The target was the flagellar export chaperone FliS from Clostridium.

Target sequence: MYNANAHNIYKNNSINCASREQLLLMLVDGAVKFAKRGKLGIEENNIKMAHESLVRVQDIFSELMATLDRNAGEWTNDLFELYRFINETAAQANLKKDITKANELIDLVSGIRDMWYEAYAISKKQAL

Starting nanobody, numbered sequentially along the chain: QVQLQESGGGLVQAGGSLRLSCAASGTISNFLLMGWYRQAPGKEREFVATIIRGVLTRYADSVKGRFTISRDNAKNTVYLQMNSLKPEDTAVYYCAVTVPNARSLTGGVDYWGQGTQVTVSS

Predicted complex (target, then binder):
Amino acid sequence: MYNANAHNIYKNNSINCASREQLLLMLVDGAVKFAKRGKLGIEENNIKMAHESLVRVQDIFSELMATLDRNAGEWTNDLFELYRFINETAAQANLKKDITKANELIDLVSGIRDMWYEAYAISKKQAL
Amino acid sequence: QVQLQESGGGLVQAGGSLRLSCAASGTISNFLLMGWYRQAPGKEREFVATIIRGVLTRYADSVKGRFTISRDNAKNTVYLQMNSLKPEDTAVYYCAVTVPNARSLTGGVDYWGQGTQVTVSS
């Protein structure tokens, strides 16, 4: 069973199929997928699918917060607070089975995914 | 390459107001973090305010209650409304955008504007 522990993503260089950056992108892609699946579960009154999917989102962002070095600069403090807000939004969407919160969650998580894809594209150009 | 253009600075009397604007251009259109910093003569550059996609704002203690940051995500533009200005707010105000560093995952690359002068006279 693959453990999506963000600690492994940030610190373990031995994962052979992907770079550290690519594993981060896969994780945030997964978060978008699970957020959308959670919304779908709410819409279809599939409480199990909604719960399991939204818990996955919460787990992803909890791991991202746990591994973030908050002393690395101002940006990390802002990023930490954004991750915490996303985690709370996922929890509220799950607790209340709230479509409006699920839509807000999808927007936020998609923004995080897009931000990291953009950062990855920049880092590829600099590695020439 | 991100390019930042500030505007709205000027000379104002103490107690007055100014509104700064910063438009970001380039290929990075969905920055999550934009903000304002300032540098007074003889001092280090200091944090003023940041905003994350219109959801979370953060302010330096010295400006809380007087300054308001806002953002138009569609235009990649951030604003700083400065009210109840004091002579100690006199500084060059810089817009900044942070793009996280995908390789470090903990830092970022800051892009800075040229700065706009705000002078508050007594």

Every structure described here, and every gain, loss or lack of change, was computed rather than measured.

## Design 1: positions 58 and 100

The first design changed binder arginine 58 to lysine and proline 100 to tyrosine. It underperformed its parent, the starting nanobody, in silico and was dropped. Arg58 in CDR2 had formed salt bridges with target Glu74 and Asp78, while Pro100 in CDR3 had nestled against target Trp75, Met115 and Trp116. No reliable binding pose emerged, perhaps because lysine has a shorter reach or because tyrosine crowded that hydrophobic site.

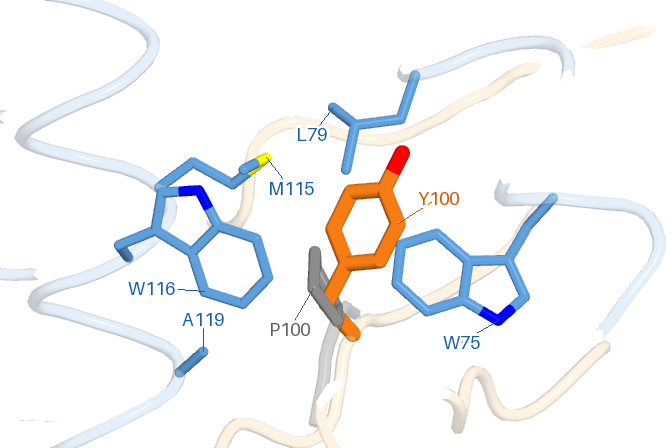
Proline 100 to tyrosine beside target Trp75, Met115 and Trp116, with the old side chain gray, the new one orange and target residues blue. In every panel, a dashed line is a polar contact in that particular model; some don't hold up in repeat predictions, and the text doesn't count them.

## Design 2: positions 54 and 103

With glycine 54 to aspartate and arginine 103 to leucine, the modelled interaction got stronger, and this design became the parent. Position 54 made no stable contact before or after. In CDR3, Leu103 gave up arginine's hydrogen bond to the target Ser123 backbone but extended its packing from Glu21 and Ser123 to Tyr120 and Lys124. Elsewhere, binder Ser29 gained target Met115, binder Phe31 gained target Leu108 and Ile112, and binder Thr106 loosened from target Asp69. Broader nonpolar packing plausibly helped, though neither edit was tested alone.

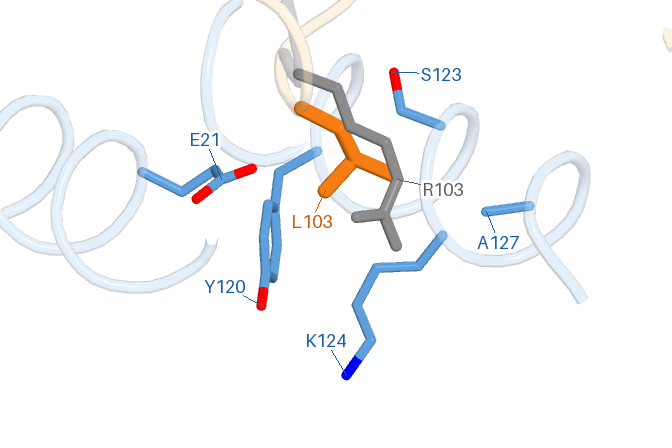
Arginine 103 to leucine among target Glu21, Tyr120, Ser123 and Lys124.

## Design 3: positions 106 and 109

Threonine 106 to serine and valine 109 to isoleucine left the modelled interaction about the same, so the parent stayed. Binder residue 106 went from grazing target Arg20 and Ala72 to grazing Asp69 and Ala72. The larger Ile109 rested more fully against target Gln126, but these marginal CDR3 contacts seemed to matter little.

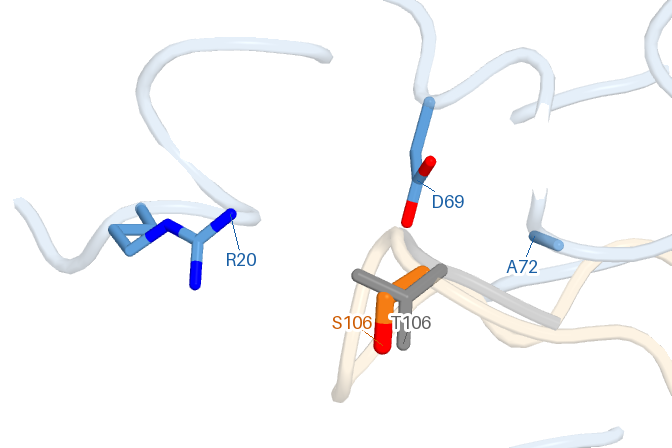
Threonine 106 to serine near target Arg20, Asp69 and Ala72.

## Design 4: positions 98 and 99

Changing threonine 98 to methionine and valine 99 to alanine made the modelled interaction far weaker. In the parent's CDR3, Thr98 lay against target Trp75, and Val99 against target Ala119 and Ile122. The new design could not be placed with confidence. Methionine may have been too long, alanine too short, or both.

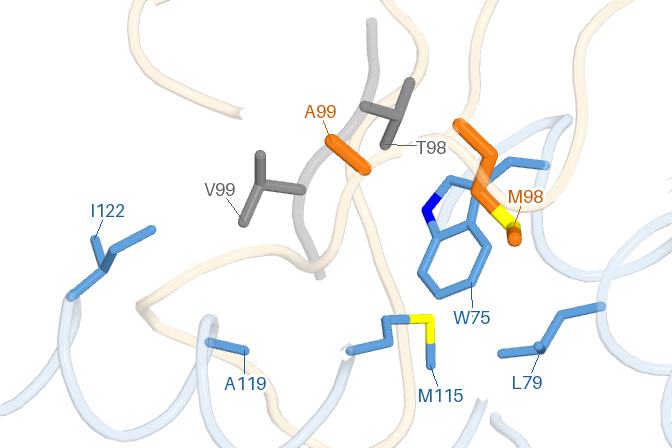
Threonine 98 to methionine and valine 99 to alanine near target Trp75, Ala119 and Ile122.

## Design 5: positions 56, 100 and 107

This design combined leucine 56 to phenylalanine, proline 100 to lysine and glycine 107 to methionine, and it greatly underperformed in silico. Binder Leu56 had touched target Leu82, and binder Gly107 had skimmed target Ala72 and Trp75. No dependable pose remained. Replacing compact Pro100 with a flexible, charged residue beside the target's tryptophans was one possible cause, as was the added bulk elsewhere.

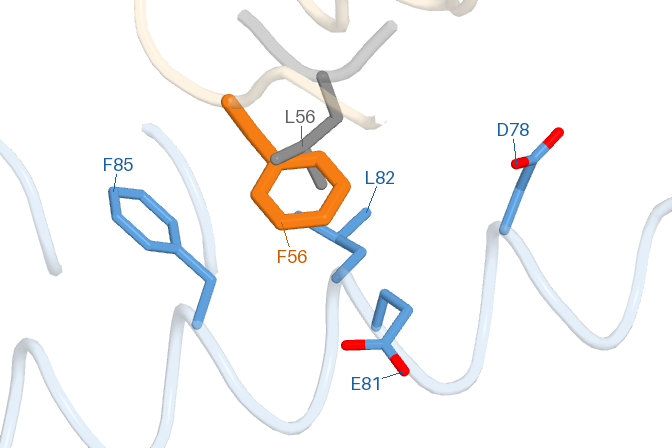
Leucine 56 to phenylalanine near target Glu81, Leu82 and Phe85.

## Design 6: positions 27, 28 and 58

After threonine 27 to leucine, isoleucine 28 to glycine and arginine 58 to tryptophan, the modelled interaction was much weaker and the pose uncertain. The parent's CDR1 residues Thr27 and Ile28 only brushed target Glu118, whereas its Arg58 paired with target Asp78. Tryptophan cannot form that salt bridge, which may have contributed.

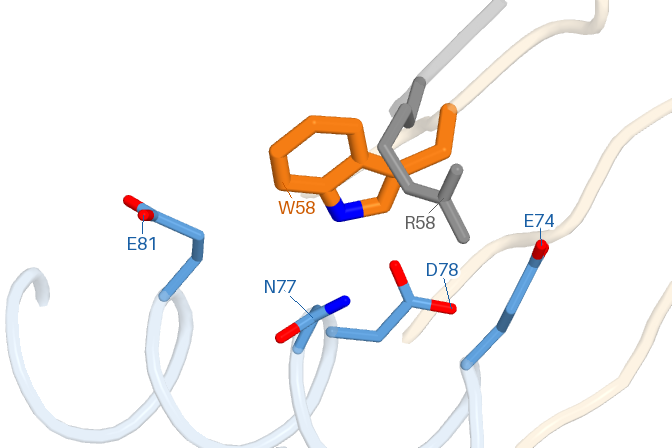
Arginine 58 to tryptophan near target Glu74, Asp78 and Glu81.

## Design 7: positions 52 and 103

A design with isoleucine 52 to phenylalanine and leucine 103 to phenylalanine underperformed the parent by a wide margin in silico. Ile52 in CDR2 had fitted against target Asp78 and Leu82, and binder Leu103 against the target patch around Tyr120. No convincing complex was predicted. Both edits preserved hydrophobicity, suggesting that size or shape mattered at one site or both.

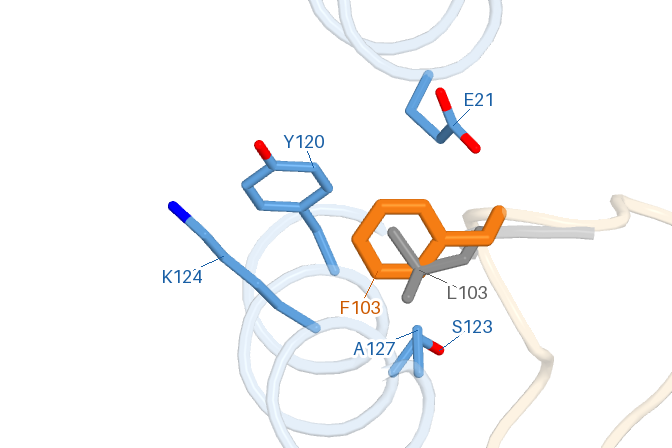
Leucine 103 to phenylalanine beside target Glu21, Tyr120 and Lys124.

## Design 8: positions 104 and 106

Serine 104 to aspartate and threonine 106 to isoleucine together weakened the modelled interaction. Binder Ser104 had made a backbone hydrogen bond to target Arg20, and binder Thr106 had only light contacts. The design had no reliable pose, and those old contacts did not explain why.

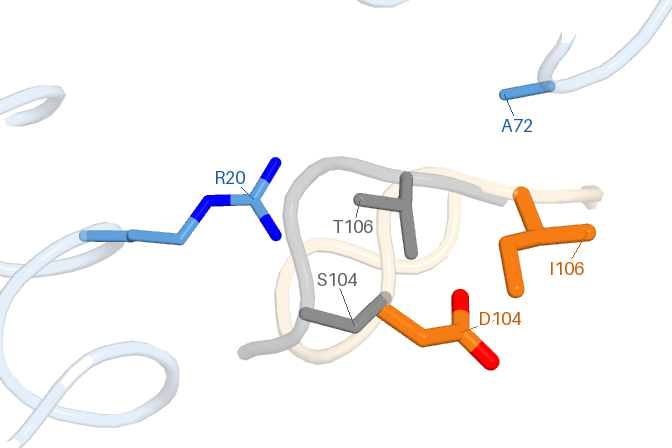
Serine 104 to aspartate and threonine 106 to isoleucine near target Arg20 and Ala72.

## Design 9: positions 31, 102 and 105

Next came phenylalanine 31 to threonine, alanine 102 to arginine and leucine 105 to tyrosine, which underperformed heavily in silico. Phe31 in CDR1 had covered target Leu82, Leu108, Gly111, Ile112 and Met115. In CDR3, Ala102 had sat against target Trp116, Ala119 and Tyr120, and Leu105 against target Arg20 and Leu24. The pose became uncertain, possibly because threonine left a nonpolar patch uncovered while the larger residues crowded CDR3.

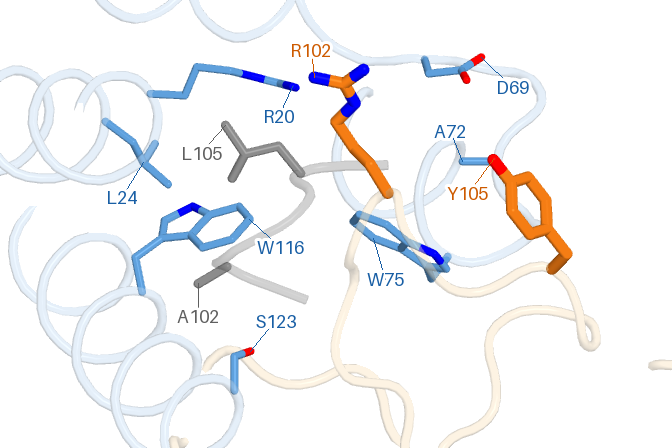
Alanine 102 to arginine and leucine 105 to tyrosine, laid onto the parent's pose, near target Arg20, Leu24 and Trp116.

## Design 10: positions 29 and 103

With serine 29 to glycine and leucine 103 to proline, the modelled interaction got weaker, and no pose could be trusted. Binder Ser29 had touched target Met115 and made a backbone hydrogen bond to Glu118. Glycine may have loosened CDR1, while proline may have bent CDR3 or lost leucine's reach toward target Tyr120 and Lys124.

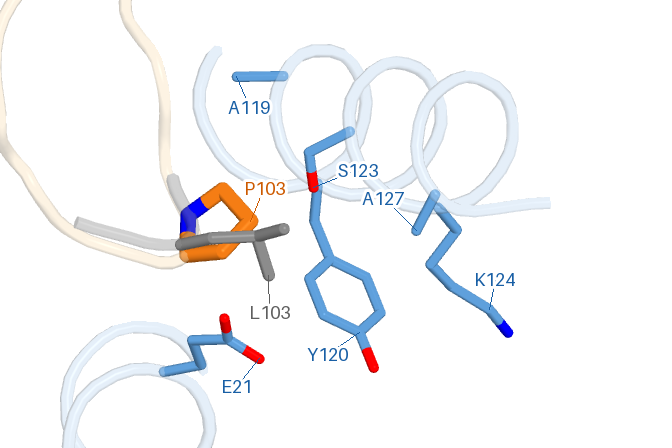
Leucine 103 to proline near target Tyr120, Ser123 and Lys124.

## Design 11: positions 31 and 32

Editing phenylalanine 31 to glutamate and leucine 32 to phenylalanine gave a far weaker modelled interaction. Both original CDR1 residues had leaned on target Met115, and the edited binder found no clear placement. Burying a carboxylate near target Leu108 and Ile112 would probably have been costly, although the larger residue 32 could also have interfered.

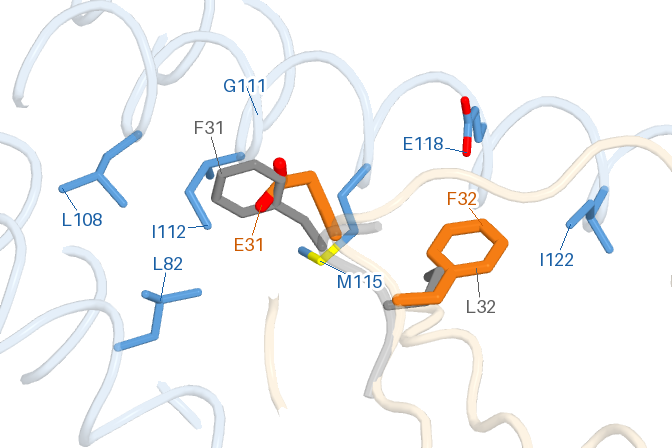
Phenylalanine 31 to glutamate and leucine 32 to phenylalanine near target Leu108, Ile112 and Met115.

## Design 12: positions 106, 107 and 108

This design carried threonine 106 to serine, glycine 107 to arginine and glycine 108 to alanine. It greatly outperformed the parent in silico and replaced it. Binder Ala108 now packed against target Trp75, which glycine had only grazed, while binder Ser106 and Arg107 made just glancing contacts. The serine edit had appeared in neutral design 3, so the glycine replacements were the likelier contributors, perhaps by adding a methyl group against the indole ring and stiffening CDR3.

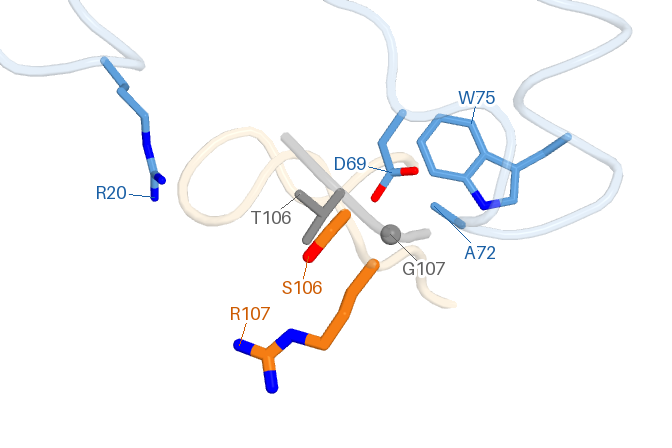
Threonine 106 to serine and glycine 107 to arginine near target Asp69, Ala72 and Trp75.

## Design 13: positions 53 and 104

Arginine 53 to serine and serine 104 to aspartate strengthened the modelled interaction, and both were carried forward. Binder Arg53 had formed a salt bridge with target Asp107, and binder Ser104 had brushed target Arg20. Neither replacement held a stable contact, so the contacts did not explain the gain. The same aspartate had appeared in design 8, a reminder that a combination's outcome need not apply to each edit.

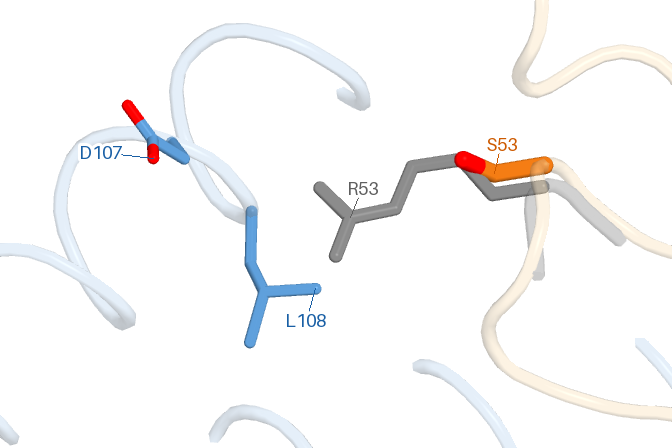
Arginine 53 to serine near target Asp107 and Leu108.

## Design 14: positions 28 and 105

The pairing of isoleucine 28 to phenylalanine with leucine 105 to valine underperformed the new parent in silico. Binder residue 28 exchanged packing against target Glu118 for a backbone hydrogen bond to it. Binder Val105 still met target Trp116, though its shorter side chain may have covered the ring less well.

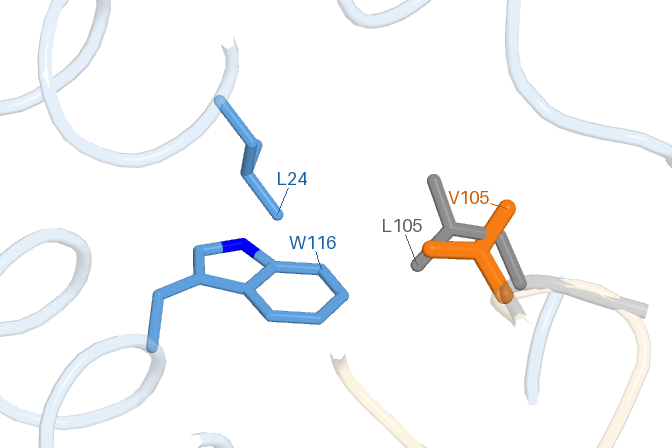
Leucine 105 to valine near target Leu24 and Trp116.

## Design 15: positions 99 and 103

Following valine 99 to alanine and leucine 103 to aspartate, the modelled interaction became much weaker. Binder Ala99 lost target Ala119 and Ile122, and binder Asp103 kept none of leucine's contacts, possibly repelled by target Glu21. The binder shifted, bringing its Asn30 onto target Asp114 and Met115 but pulling its Phe31 off target Leu82 and Leu108. Nonpolar packing in CDR3 thus seemed to help position CDR1 too.

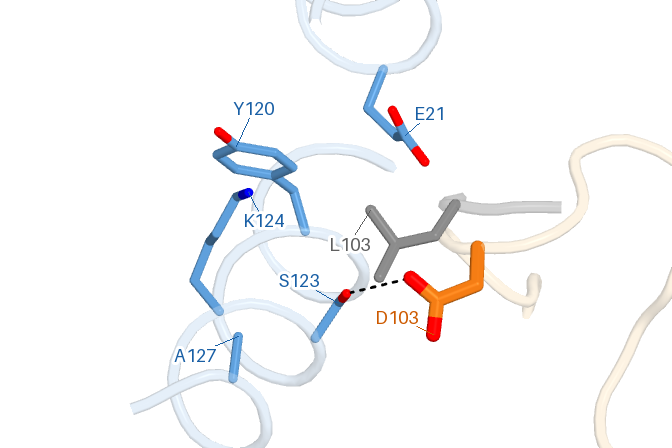
Leucine 103 to aspartate near target Glu21, Tyr120 and Lys124.

## Design 16: positions 31 and 58

With phenylalanine 31 to tyrosine and arginine 58 to aspartate, the design underperformed in silico. Binder Tyr31 left the hydrophobic patch and hydrogen-bonded to target Glu118, perhaps because its hydroxyl needed a polar partner. Reversing the charge at binder position 58 removed the salt bridge to target Asp78. Binder Ser29 and Leu33 also lost contacts, and new packing by Leu32 and Ser53 apparently did not compensate.

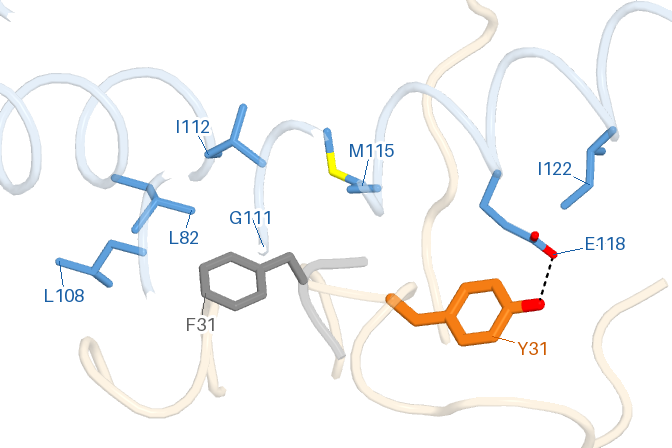
Phenylalanine 31 to tyrosine near target Leu108, Ile112, Met115 and Glu118.

## Design 17: positions 101 and 102

Asparagine 101 to tyrosine and alanine 102 to histidine produced a weaker modelled interaction. Binder Tyr101 touched target Ile122 and, like asparagine, hydrogen-bonded to Ser123, now backbone to backbone. Binder His102 met target Ser123 but lost alanine's packing against Trp116 and Tyr120. The pose moved, again drawing binder Phe31 off target Leu82 and Leu108, which suggested too little room for the larger residues.

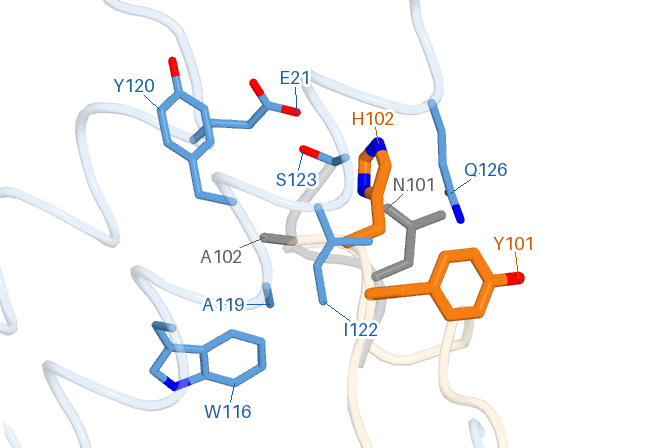
Asparagine 101 to tyrosine and alanine 102 to histidine near target Trp116, Tyr120, Ile122 and Ser123.

## Design 18: positions 29, 98 and 100

Combining serine 29 to asparagine, threonine 98 to alanine and proline 100 to leucine gave a design that sharply underperformed in silico. No reliable pose preserved binder Ser29's hold on target Met115 and Glu118, or the packing of binder Thr98 and Pro100 around target Trp75. A disturbed fit there was plausible, but the edits could not be separated.

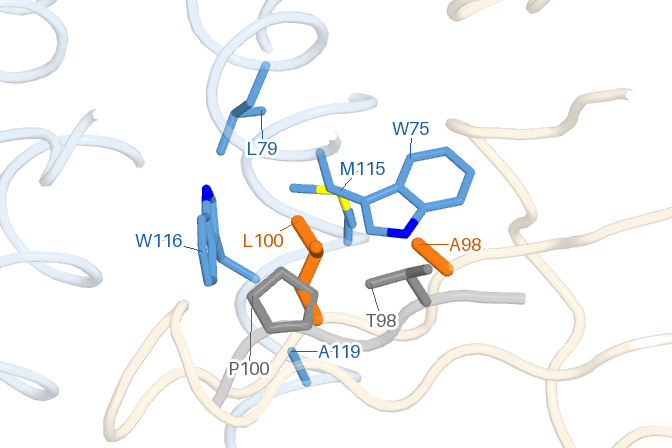
Threonine 98 to alanine and proline 100 to leucine near target Trp75, Met115 and Trp116.

## What the predictions favored

Design 13 was the best overall, far outperforming the starting nanobody in silico with a confidently predicted interface. It accumulated the edits of designs 2, 12 and 13: Ser53, Asp54, Leu103, Asp104, Ser106, Arg107 and Ala108.

Final sequence: QVQLQESGGGLVQAGGSLRLSCAASGTISNFLLMGWYRQAPGKEREFVATIISDVLTRYADSVKGRFTISRDNAKNTVYLQMNSLKPEDTAVYYCAVTVPNALDLSRAVDYWGQGTQVTVSS

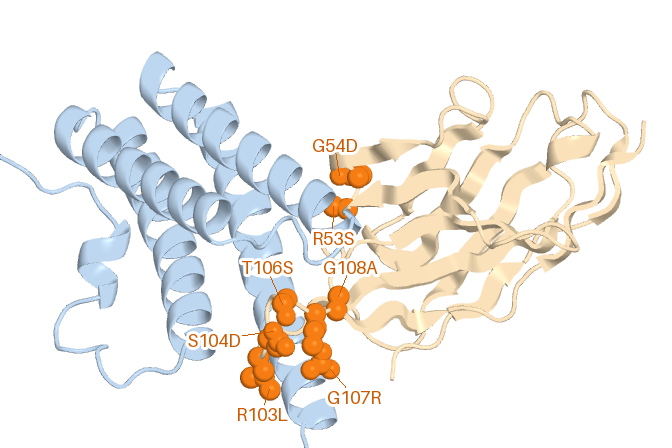
The final complex, with the target pale blue, the binder pale orange and side chains that differ from the start as orange spheres.

The predictions favored closely fitted nonpolar side chains on the FliS helices. In CDR1, that meant Phe31 over target Leu108, Ile112 and Met115. In CDR3, it meant compact Thr98, Pro100 and Ala108 around target Trp75, small Ala102 against target Trp116, and aliphatic Val99 and Leu103 along the target stretch from Ala119 to Lys124. CDR2 supplied aliphatic Ile52 and Leu56 against target Leu82, and Arg58 for the salt bridge to target Asp78. The salt bridge from binder position 53 was dispensable.

The predictions disfavored designs with polar replacements at binder position 31, an acid at 103, a shorter side chain at 99, larger ones at 52, 100 or 102, or the loss of Arg58. Because every design combined edits, these preferences remained inferences about individual positions.